The binder covered a largely helical surface of a histidine kinase from Gammaproteobacteria. Two neighboring tyrosines and several aliphatic side chains offered a hydrophobic patch, accompanied by charged residues and a proline-bearing loop. The binder was a helical miniprotein of 64 residues.

Target sequence: MTSSVNENQLGRILRGISIPPQPQVMVDLHMEQAMPDPDMERIAEIIAQDVSLSAAVLKLVNSNAFNIEQKIASIQQAVTLLGTDCVTNLVNGLAVKSELTDDAIQALHSFWDTATDVAAISASLANQLNFKYQDECYALGLFHNAGMPLMMSRFENYQSIIEEAYQTAEFALTDVENRAFKTNHSVIGYYLAKSWGLPKSCCAVIAEHHRVDHLFRNRLPGSRLHLSFAAILKMAEHIASAYQHLGGADEDHEWNCIKHYALDHFELTEYDFDGLIEICHEQGLGLN

Starting binder sequence: MNEVYLYTAAHFKFFKDKMDKEEVIFFMYLYFSYNGKMDEFYELFSKGYSKEELIEQLLKYIDQ

The two are predicted to dock like this:
Amino acid sequence: MTSSVNENQLGRILRGISIPPQPQVMVDLHMEQAMPDPDMERIAEIIAQDVSLSAAVLKLVNSNAFNIEQKIASIQQAVTLLGTDCVTNLVNGLAVKSELTDDAIQALHSFWDTATDVAAISASLANQLNFKYQDECYALGLFHNAGMPLMMSRFENYQSIIEEAYQTAEFALTDVENRAFKTNHSVIGYYLAKSWGLPKSCCAVIAEHHRVDHLFRNRLPGSRLHLSFAAILKMAEHIASAYQHLGGADEDHEWNCIKHYALDHFELTEYDFDGLIEICHEQGLGLN
Amino acid sequence: MNEVYLYTAAHFKFFKDKMDKEEVIFFMYLYFSYNGKMDEFYELFSKGYSKEELIEQLLKYIDQ
């Protein structure tokens, strides 16, 4: 790890919001992956020592959303079949939920139910669209709004402001947050994702998932993979009714403004999109 | 001062040695797009700087 990071200074920059340290399982995984000769058996062993996390990973990779033909019975088997990067990405997503859940806060209960739905739908969409990064789509679904729990913890009125933000058609969601708090959950989520070592494409999408028009319009140089992640994420949020569950809104104002970017990116008509929704419903996803 | 610089020079200064070139370019994009200065982003990108040169130029821009 770097000794040059001053956590106290970063906390002040982030409006008094503390970025929680990555869990020990992630520290251990990153240390092994940074070795000159990473050991797949060691990586599987690190994950397997956390019984709850191991059970969650196995349940996830055997779910209909992942559509893996072979039943996976152990973490060792998961790492062998799916690779260390895939399993590590899934562990990142599952770990952020575990670390930021607080049963005493009802808004967090609804929040994590919604994030879990978005994650599962994102993985299903990736499979349906033959986009081979299901694991990153799932992890991104869980992680993309992880800044919200941190904002809720810092700002007592966060829930009322985020509801206002979802219910207006006039402003981008994060512009409402910026006016109230001089930061937003996408900024905080980006720093969390960077600190926890998420893939670069995921970090980029977390930073910009409420500025998708800017992301598609500005022709960011380099890989365009993050556009596919962003398109899938926004489709999944719409299918999950995130605007209603997180914001209490009757209409998805953000999706109405940006859906053509997402659909055009995958060469989908509205009719094609309805077909994707039907398959999600058949899998038991997006029905709440 | 400026309420739109949400991806800050201080974060960049703490993490720059851990970033590869693609990550530096993405931070430049975030910084310039939030500040409404995409012309400056494209100008810096077009010069074909190495990662180290790009970091140096971005720090000079942010510090002024």

All structures and binding effects described here were computed, and none was measured in an experiment. Each step made one replacement in the incumbent, the best design up to that point.

## Step 1: F14E

With F14E in place, predicted binding fell. Phe14, in the binder's first helix, had rested against target Asn6, and the variant could not be placed reliably. Trading an aromatic ring for a charged group probably removed useful packing, and phenylalanine stayed.

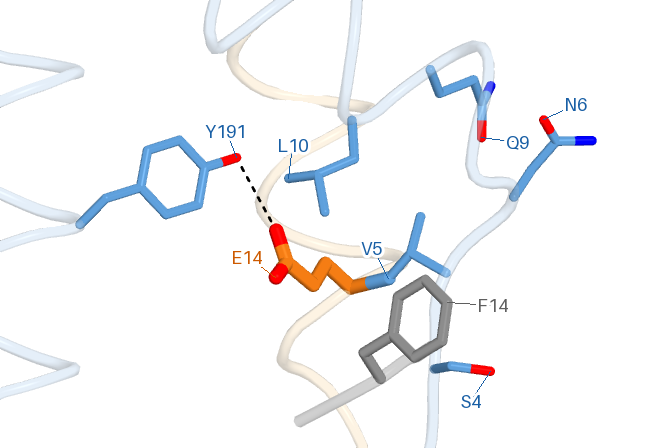
F14E is shown with the old side chain in gray, the new one in orange and target residues, including Asn6, Leu10 and Tyr191, in blue. In every panel, a dashed line is a polar contact in that particular model; only those that persist from model to model count as bonds in the text.

## Step 2: Y7A

Taken alone, the Y7A variant was predicted to bind less tightly than the incumbent. Tyr7, also in the binder's first helix, had lain against target Val187 and Tyr190. No dependable pose emerged, but alanine was presumably too short to reach that surface. The replacement was dropped.

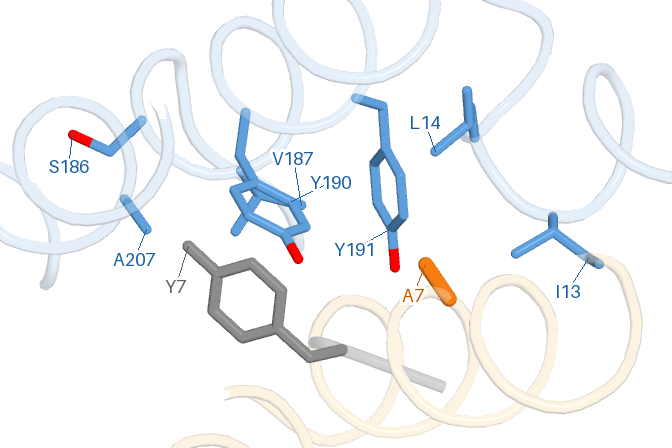
Y7A, laid onto the earlier design's pose, appears near target Ile13, Val187 and Tyr190.

## Step 3: F45I

The F45I replacement was expected to leave the binder about as able to bind the target. In the binder's third helix, isoleucine touched target Pro221 as phenylalanine had, suggesting that either hydrophobic side chain sufficed. The pose shifted: binder Tyr29 gained contact with target Leu215, while binder Tyr42 lost a hydrogen bond to the backbone of target Asn218. The incumbent was retained.

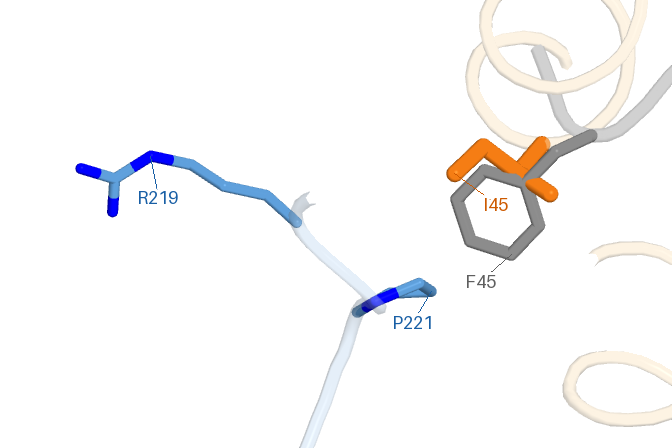
F45I is shown beside target Arg219 and Pro221.

## Step 4: Y34Q

Per the model, Y34Q probably lowered affinity for the target. Tyr34, in the binder's second helix, had leaned on target Arg211. Aromatic rings pair well with arginine's flat charged group, which may explain the preference, although the variant's placement was uncertain. Tyrosine stayed.

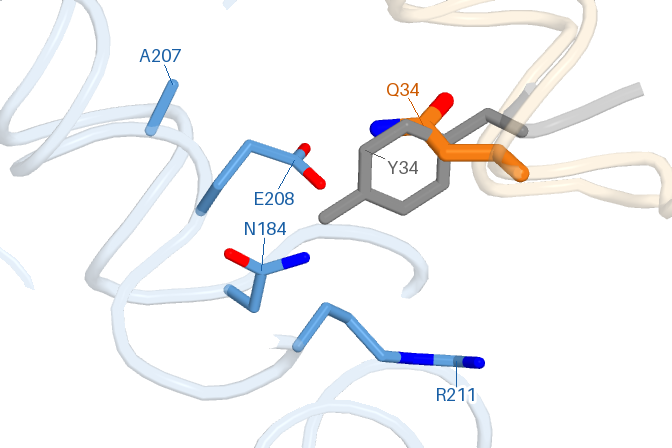
Y34Q is shown with target Asn184, Glu208 and Arg211.

## Step 5: S33W

Introducing S33W was predicted to lower binding sharply. Ser33, in the binder's second helix, had formed a hydrogen bond with target Arg211. The variant gave no trustworthy pose, so crowding by the much larger tryptophan remained only a plausible explanation. Serine was kept.

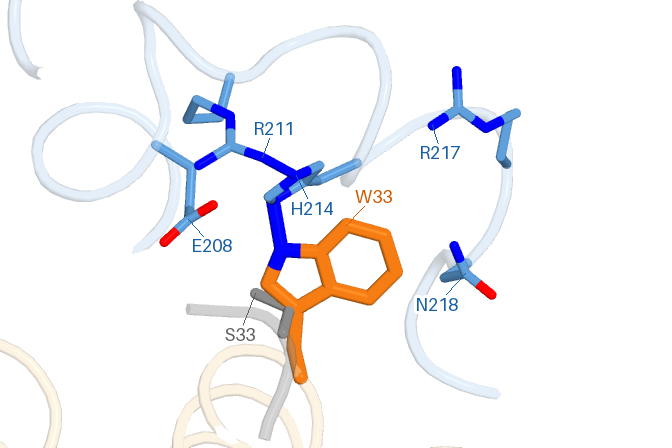
S33W appears among target Glu208, Arg211 and His214.

## Step 6: L30I

Against the target, the L30I variant performed worse than the incumbent in the predictions and was set aside. Leu30, in the binder's second helix, had fitted against target Tyr190 and Glu208. Isoleucine is the same size but branches nearer the backbone, so shape may have mattered, though there was no reliable structure to check.

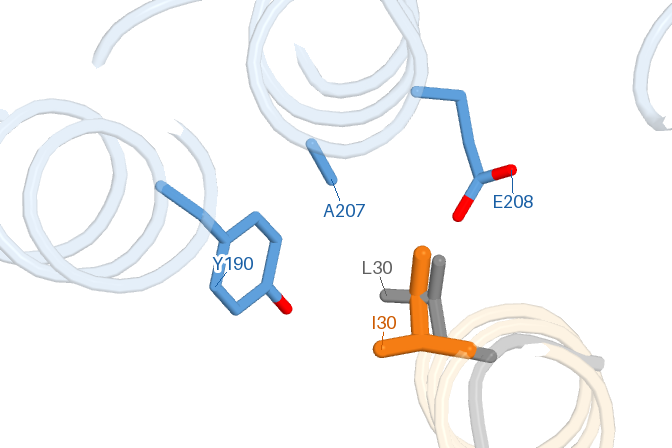
L30I is shown with target Tyr190, Ala207 and Glu208.

## Step 7: Y7K

With Y7K in place, computed binding fell, and the starting design remained the incumbent. The binder's tyrosine had contacted target Val187 and Tyr190, whereas the lysine variant had no well-defined placement. Lysine had ample length, but its charge may have suited these uncharged neighbors poorly.

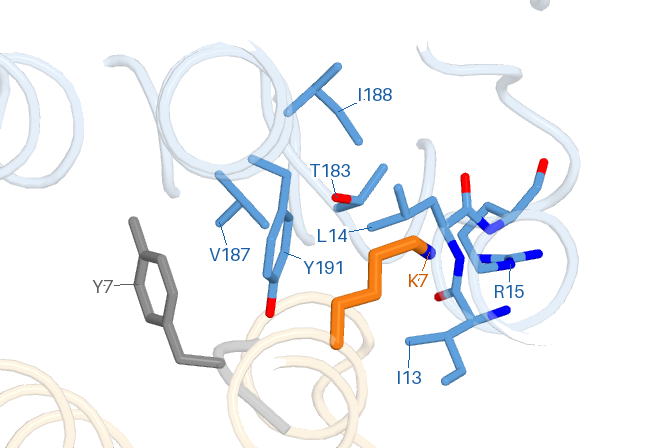
Y7K, laid onto the earlier design's pose, appears near target Ile13, Arg15 and Val187.

## Step 8: H11I

Taken alone, the H11I variant was predicted to bind far more tightly than the incumbent, and it took over that role. His11, in the binder's first helix, had touched target Tyr191. In a shifted pose, isoleucine met target Val187 and Tyr190, while binder Phe14 gained target Tyr191 and binder Phe15 gained target Tyr190.

A nonpolar side chain probably seated this helix better on the hydrophobic patch. That apparently outweighed the loss of hydrogen bonds from binder Tyr29 and Ser33 to target Glu208 and Arg211, respectively.

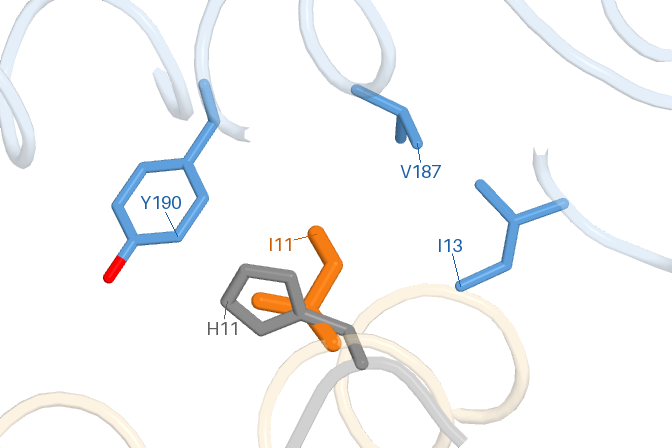
H11I is shown near target Ile13, Val187 and Tyr190, with the old binder laid onto the new pose.

## Step 9: Y7N

The Y7N replacement was expected to leave the binder much less able to bind the target. In the new incumbent, Tyr7 touched target Asn178, Lys182 and Val187 and hydrogen-bonded to the Lys182 backbone. Asparagine kept only the Val187 contact, probably because it was too short to reach the other partners. It was rejected.

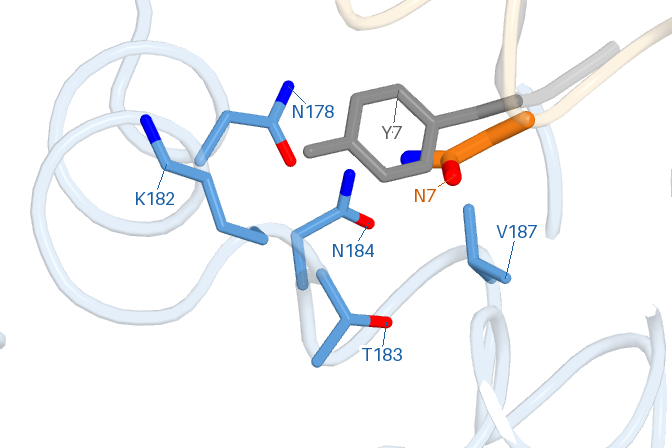
Y7N is shown with target Asn178, Lys182 and Val187.

## Step 10: Y7M

Per the model, Y7M probably reduced affinity. Methionine lay against target Ile13, Thr183 and Val187 but lacked tyrosine's hydrogen bond to the target Lys182 backbone. Nonpolar packing alone seemed a poor substitute, and the incumbent stood.

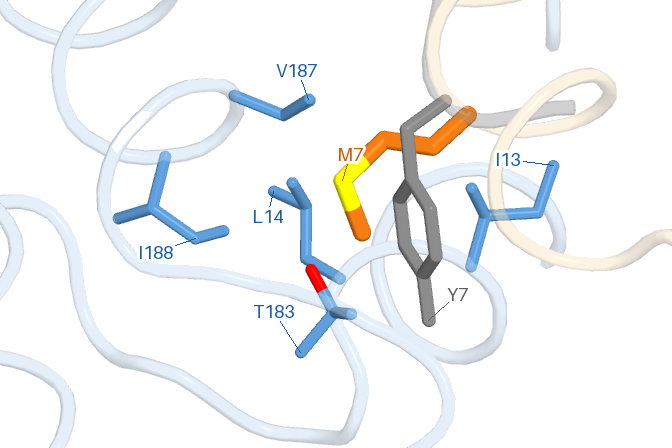
Y7M is shown near target Ile13, Thr183 and Val187, with the old binder laid onto the new pose.

## Step 11: F15D

Introducing F15D was predicted to weaken binding greatly. Phe15, in the binder's first helix, had nestled against target Tyr190, Tyr191 and Lys194, which aspartate only grazed. Binder Phe14 also lost target Tyr191. A short acid apparently could not replace the ring's broad surface, even with a lysine nearby, so phenylalanine stayed.

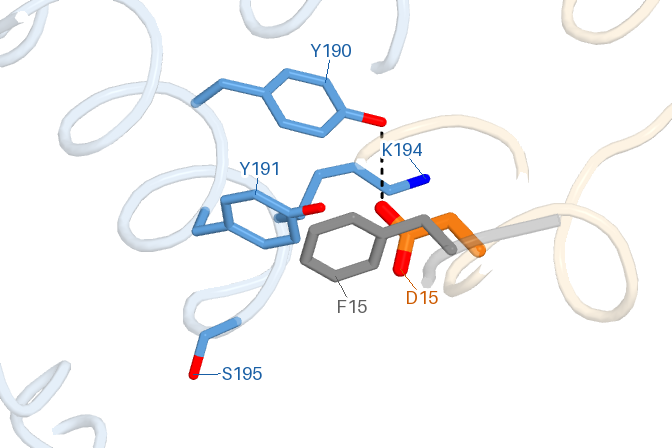
F15D appears beside target Tyr190, Tyr191 and Lys194.

## Step 12: F27I

Against the target, the F27I variant performed better than the incumbent in the model, and it was carried forward with H11I. Both side chains reached from the binder's second helix to target Tyr190, so that contact did not explain the gain. The smaller residue may have let the binder settle differently: the pose shifted, binder Val4 met target Asn178, and binder Tyr7 moved from target Asn178 and Lys182 to target Ile13 and Leu14.

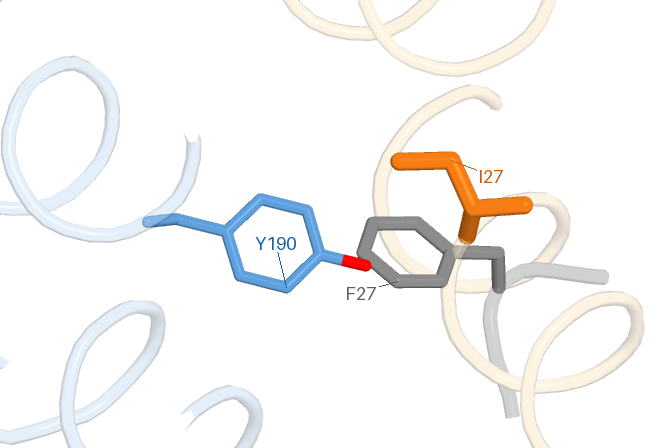
F27I is shown beside target Tyr190.

## Step 13: Y7Q

With Y7Q in place, predicted binding rose, and the replacement joined the incumbent. Glutamine preserved tyrosine's hydrogen bond to the target Ile13 backbone and its packing with target Ile13, Leu14 and Thr183. It gave up target Val187 and Ile188 but added hydrogen bonds to target Thr183 and the Lys182 backbone. Binder Lys13 also engaged the target's N-terminal loop.

Glutamine is one methylene longer than asparagine, which probably let its neutral amide bridge these partners. The earlier replacements here were made in different incumbents, however, so the comparison was imperfect.

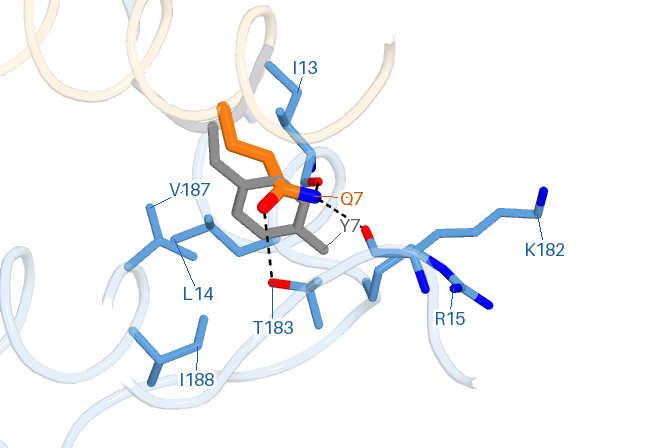
Y7Q is shown with target Ile13, Leu14, Lys182 and Thr183.

## Step 14: I25T

Taken alone, the I25T variant was predicted to bind about as tightly as the incumbent. In the binder's second helix, threonine kept isoleucine's contact with target Pro221, and binder Val4 gained target Val187. A smaller branched side chain seemed adequate but brought no clear advantage, so isoleucine remained.

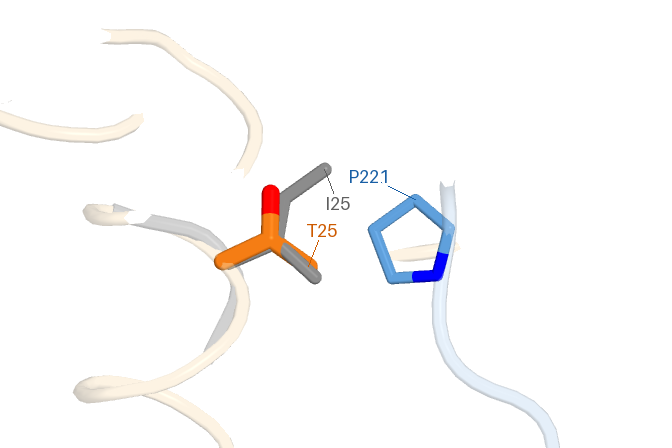
I25T appears next to target Pro221.

## Step 15: Y29N

The Y29N replacement was expected to leave the binder less able to bind, and it was discarded. Tyr29, in the binder's second helix, had hydrogen-bonded to target Glu208 and lain across Glu208, Asn218 and Leu220. Asparagine bonded to Asn218 and still touched Leu220 but no longer reached Glu208. The pose also shifted, separating binder Gln7 from target Ile13 and Leu14, so the cost may have extended beyond the replaced residue.

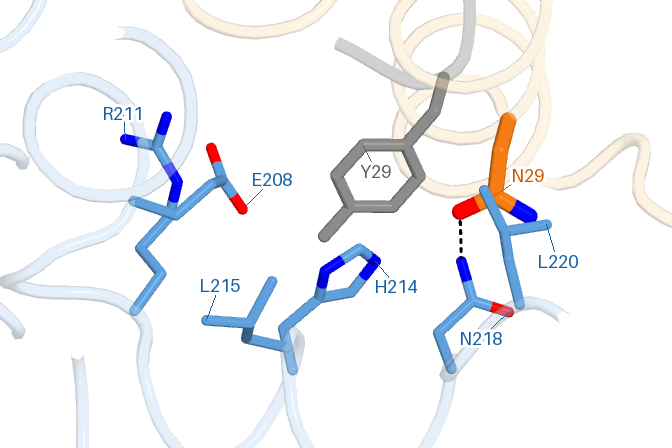
Y29N is shown with target Glu208, Asn218 and Leu220.

## Step 16: E23F

Per the model, E23F probably lowered affinity by a wide margin. Glu23, in the binder's second helix, had formed a salt bridge with target Lys194 and touched target Lys200. The variant's pose was unresolved, but phenylalanine offered no charge to complement those lysines. Glutamate was retained.

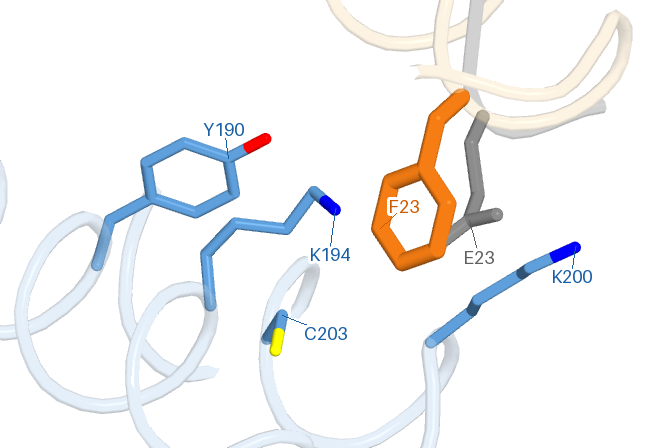
E23F appears near target Tyr190, Lys194 and Lys200.

## Step 17: E23Y

Introducing E23Y was predicted to reduce binding steeply, leaving the incumbent unchanged. Again no reliable pose emerged. Tyrosine's hydroxyl apparently could not replace the salt bridge to target Lys194, although both replacements here added bulk as well as removing charge, and either could have contributed.

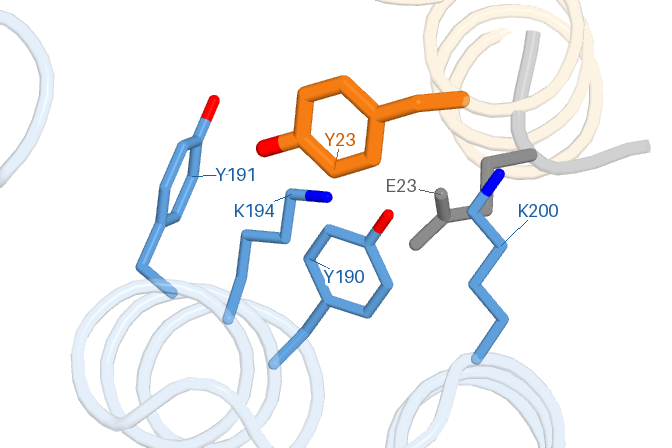
E23Y is shown with target Tyr190, Tyr191, Lys194 and Lys200.

## The resulting design and the target's preferences

The best design carried H11I, F27I and Y7Q. It was predicted to bind far better than the start, with a confidently modelled interface.

Final binder sequence: MNEVYLQTAAIFKFFKDKMDKEEVIFIMYLYFSYNGKMDEFYELFSKGYSKEELIEQLLKYIDQ

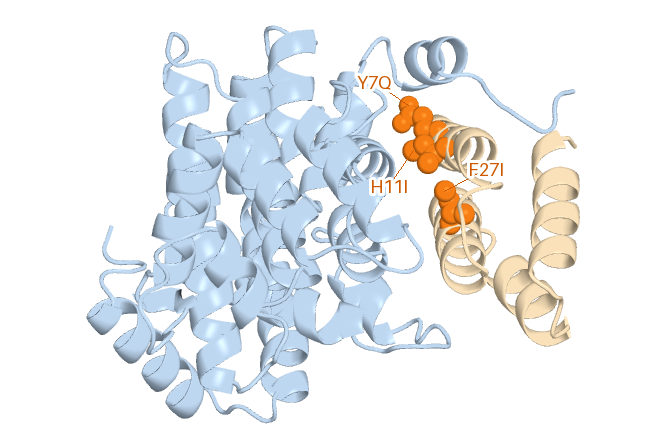
The whole final complex is shown with the target in pale blue, the binder in pale orange and the side chains changed by Y7Q, H11I and F27I as orange spheres.

The predictions favored a hydrophobic center over target Tyr190 and Tyr191, built from binder Ile11, Phe14, Phe15, Ile27 and Leu30. At binder position 7, they favored a neutral side chain long enough to hydrogen-bond to the target backbone, with glutamine preferred to tyrosine in the final setting. Around that center, they favored acidic binder Glu23 by the target lysines, binder Tyr29 by target Glu208, and the binder's small Ser33 and aromatic Tyr34 by target Arg211. Binder positions 25 and 45, facing target Pro221, tolerated the smaller branched residues tried.

The binder changes to avoid, according to the predictions, were acids at 14 or 15, short, charged or purely nonpolar residues at 7, bulky aromatics at 23 or 33, amides at 29 or 34, and isoleucine at 30.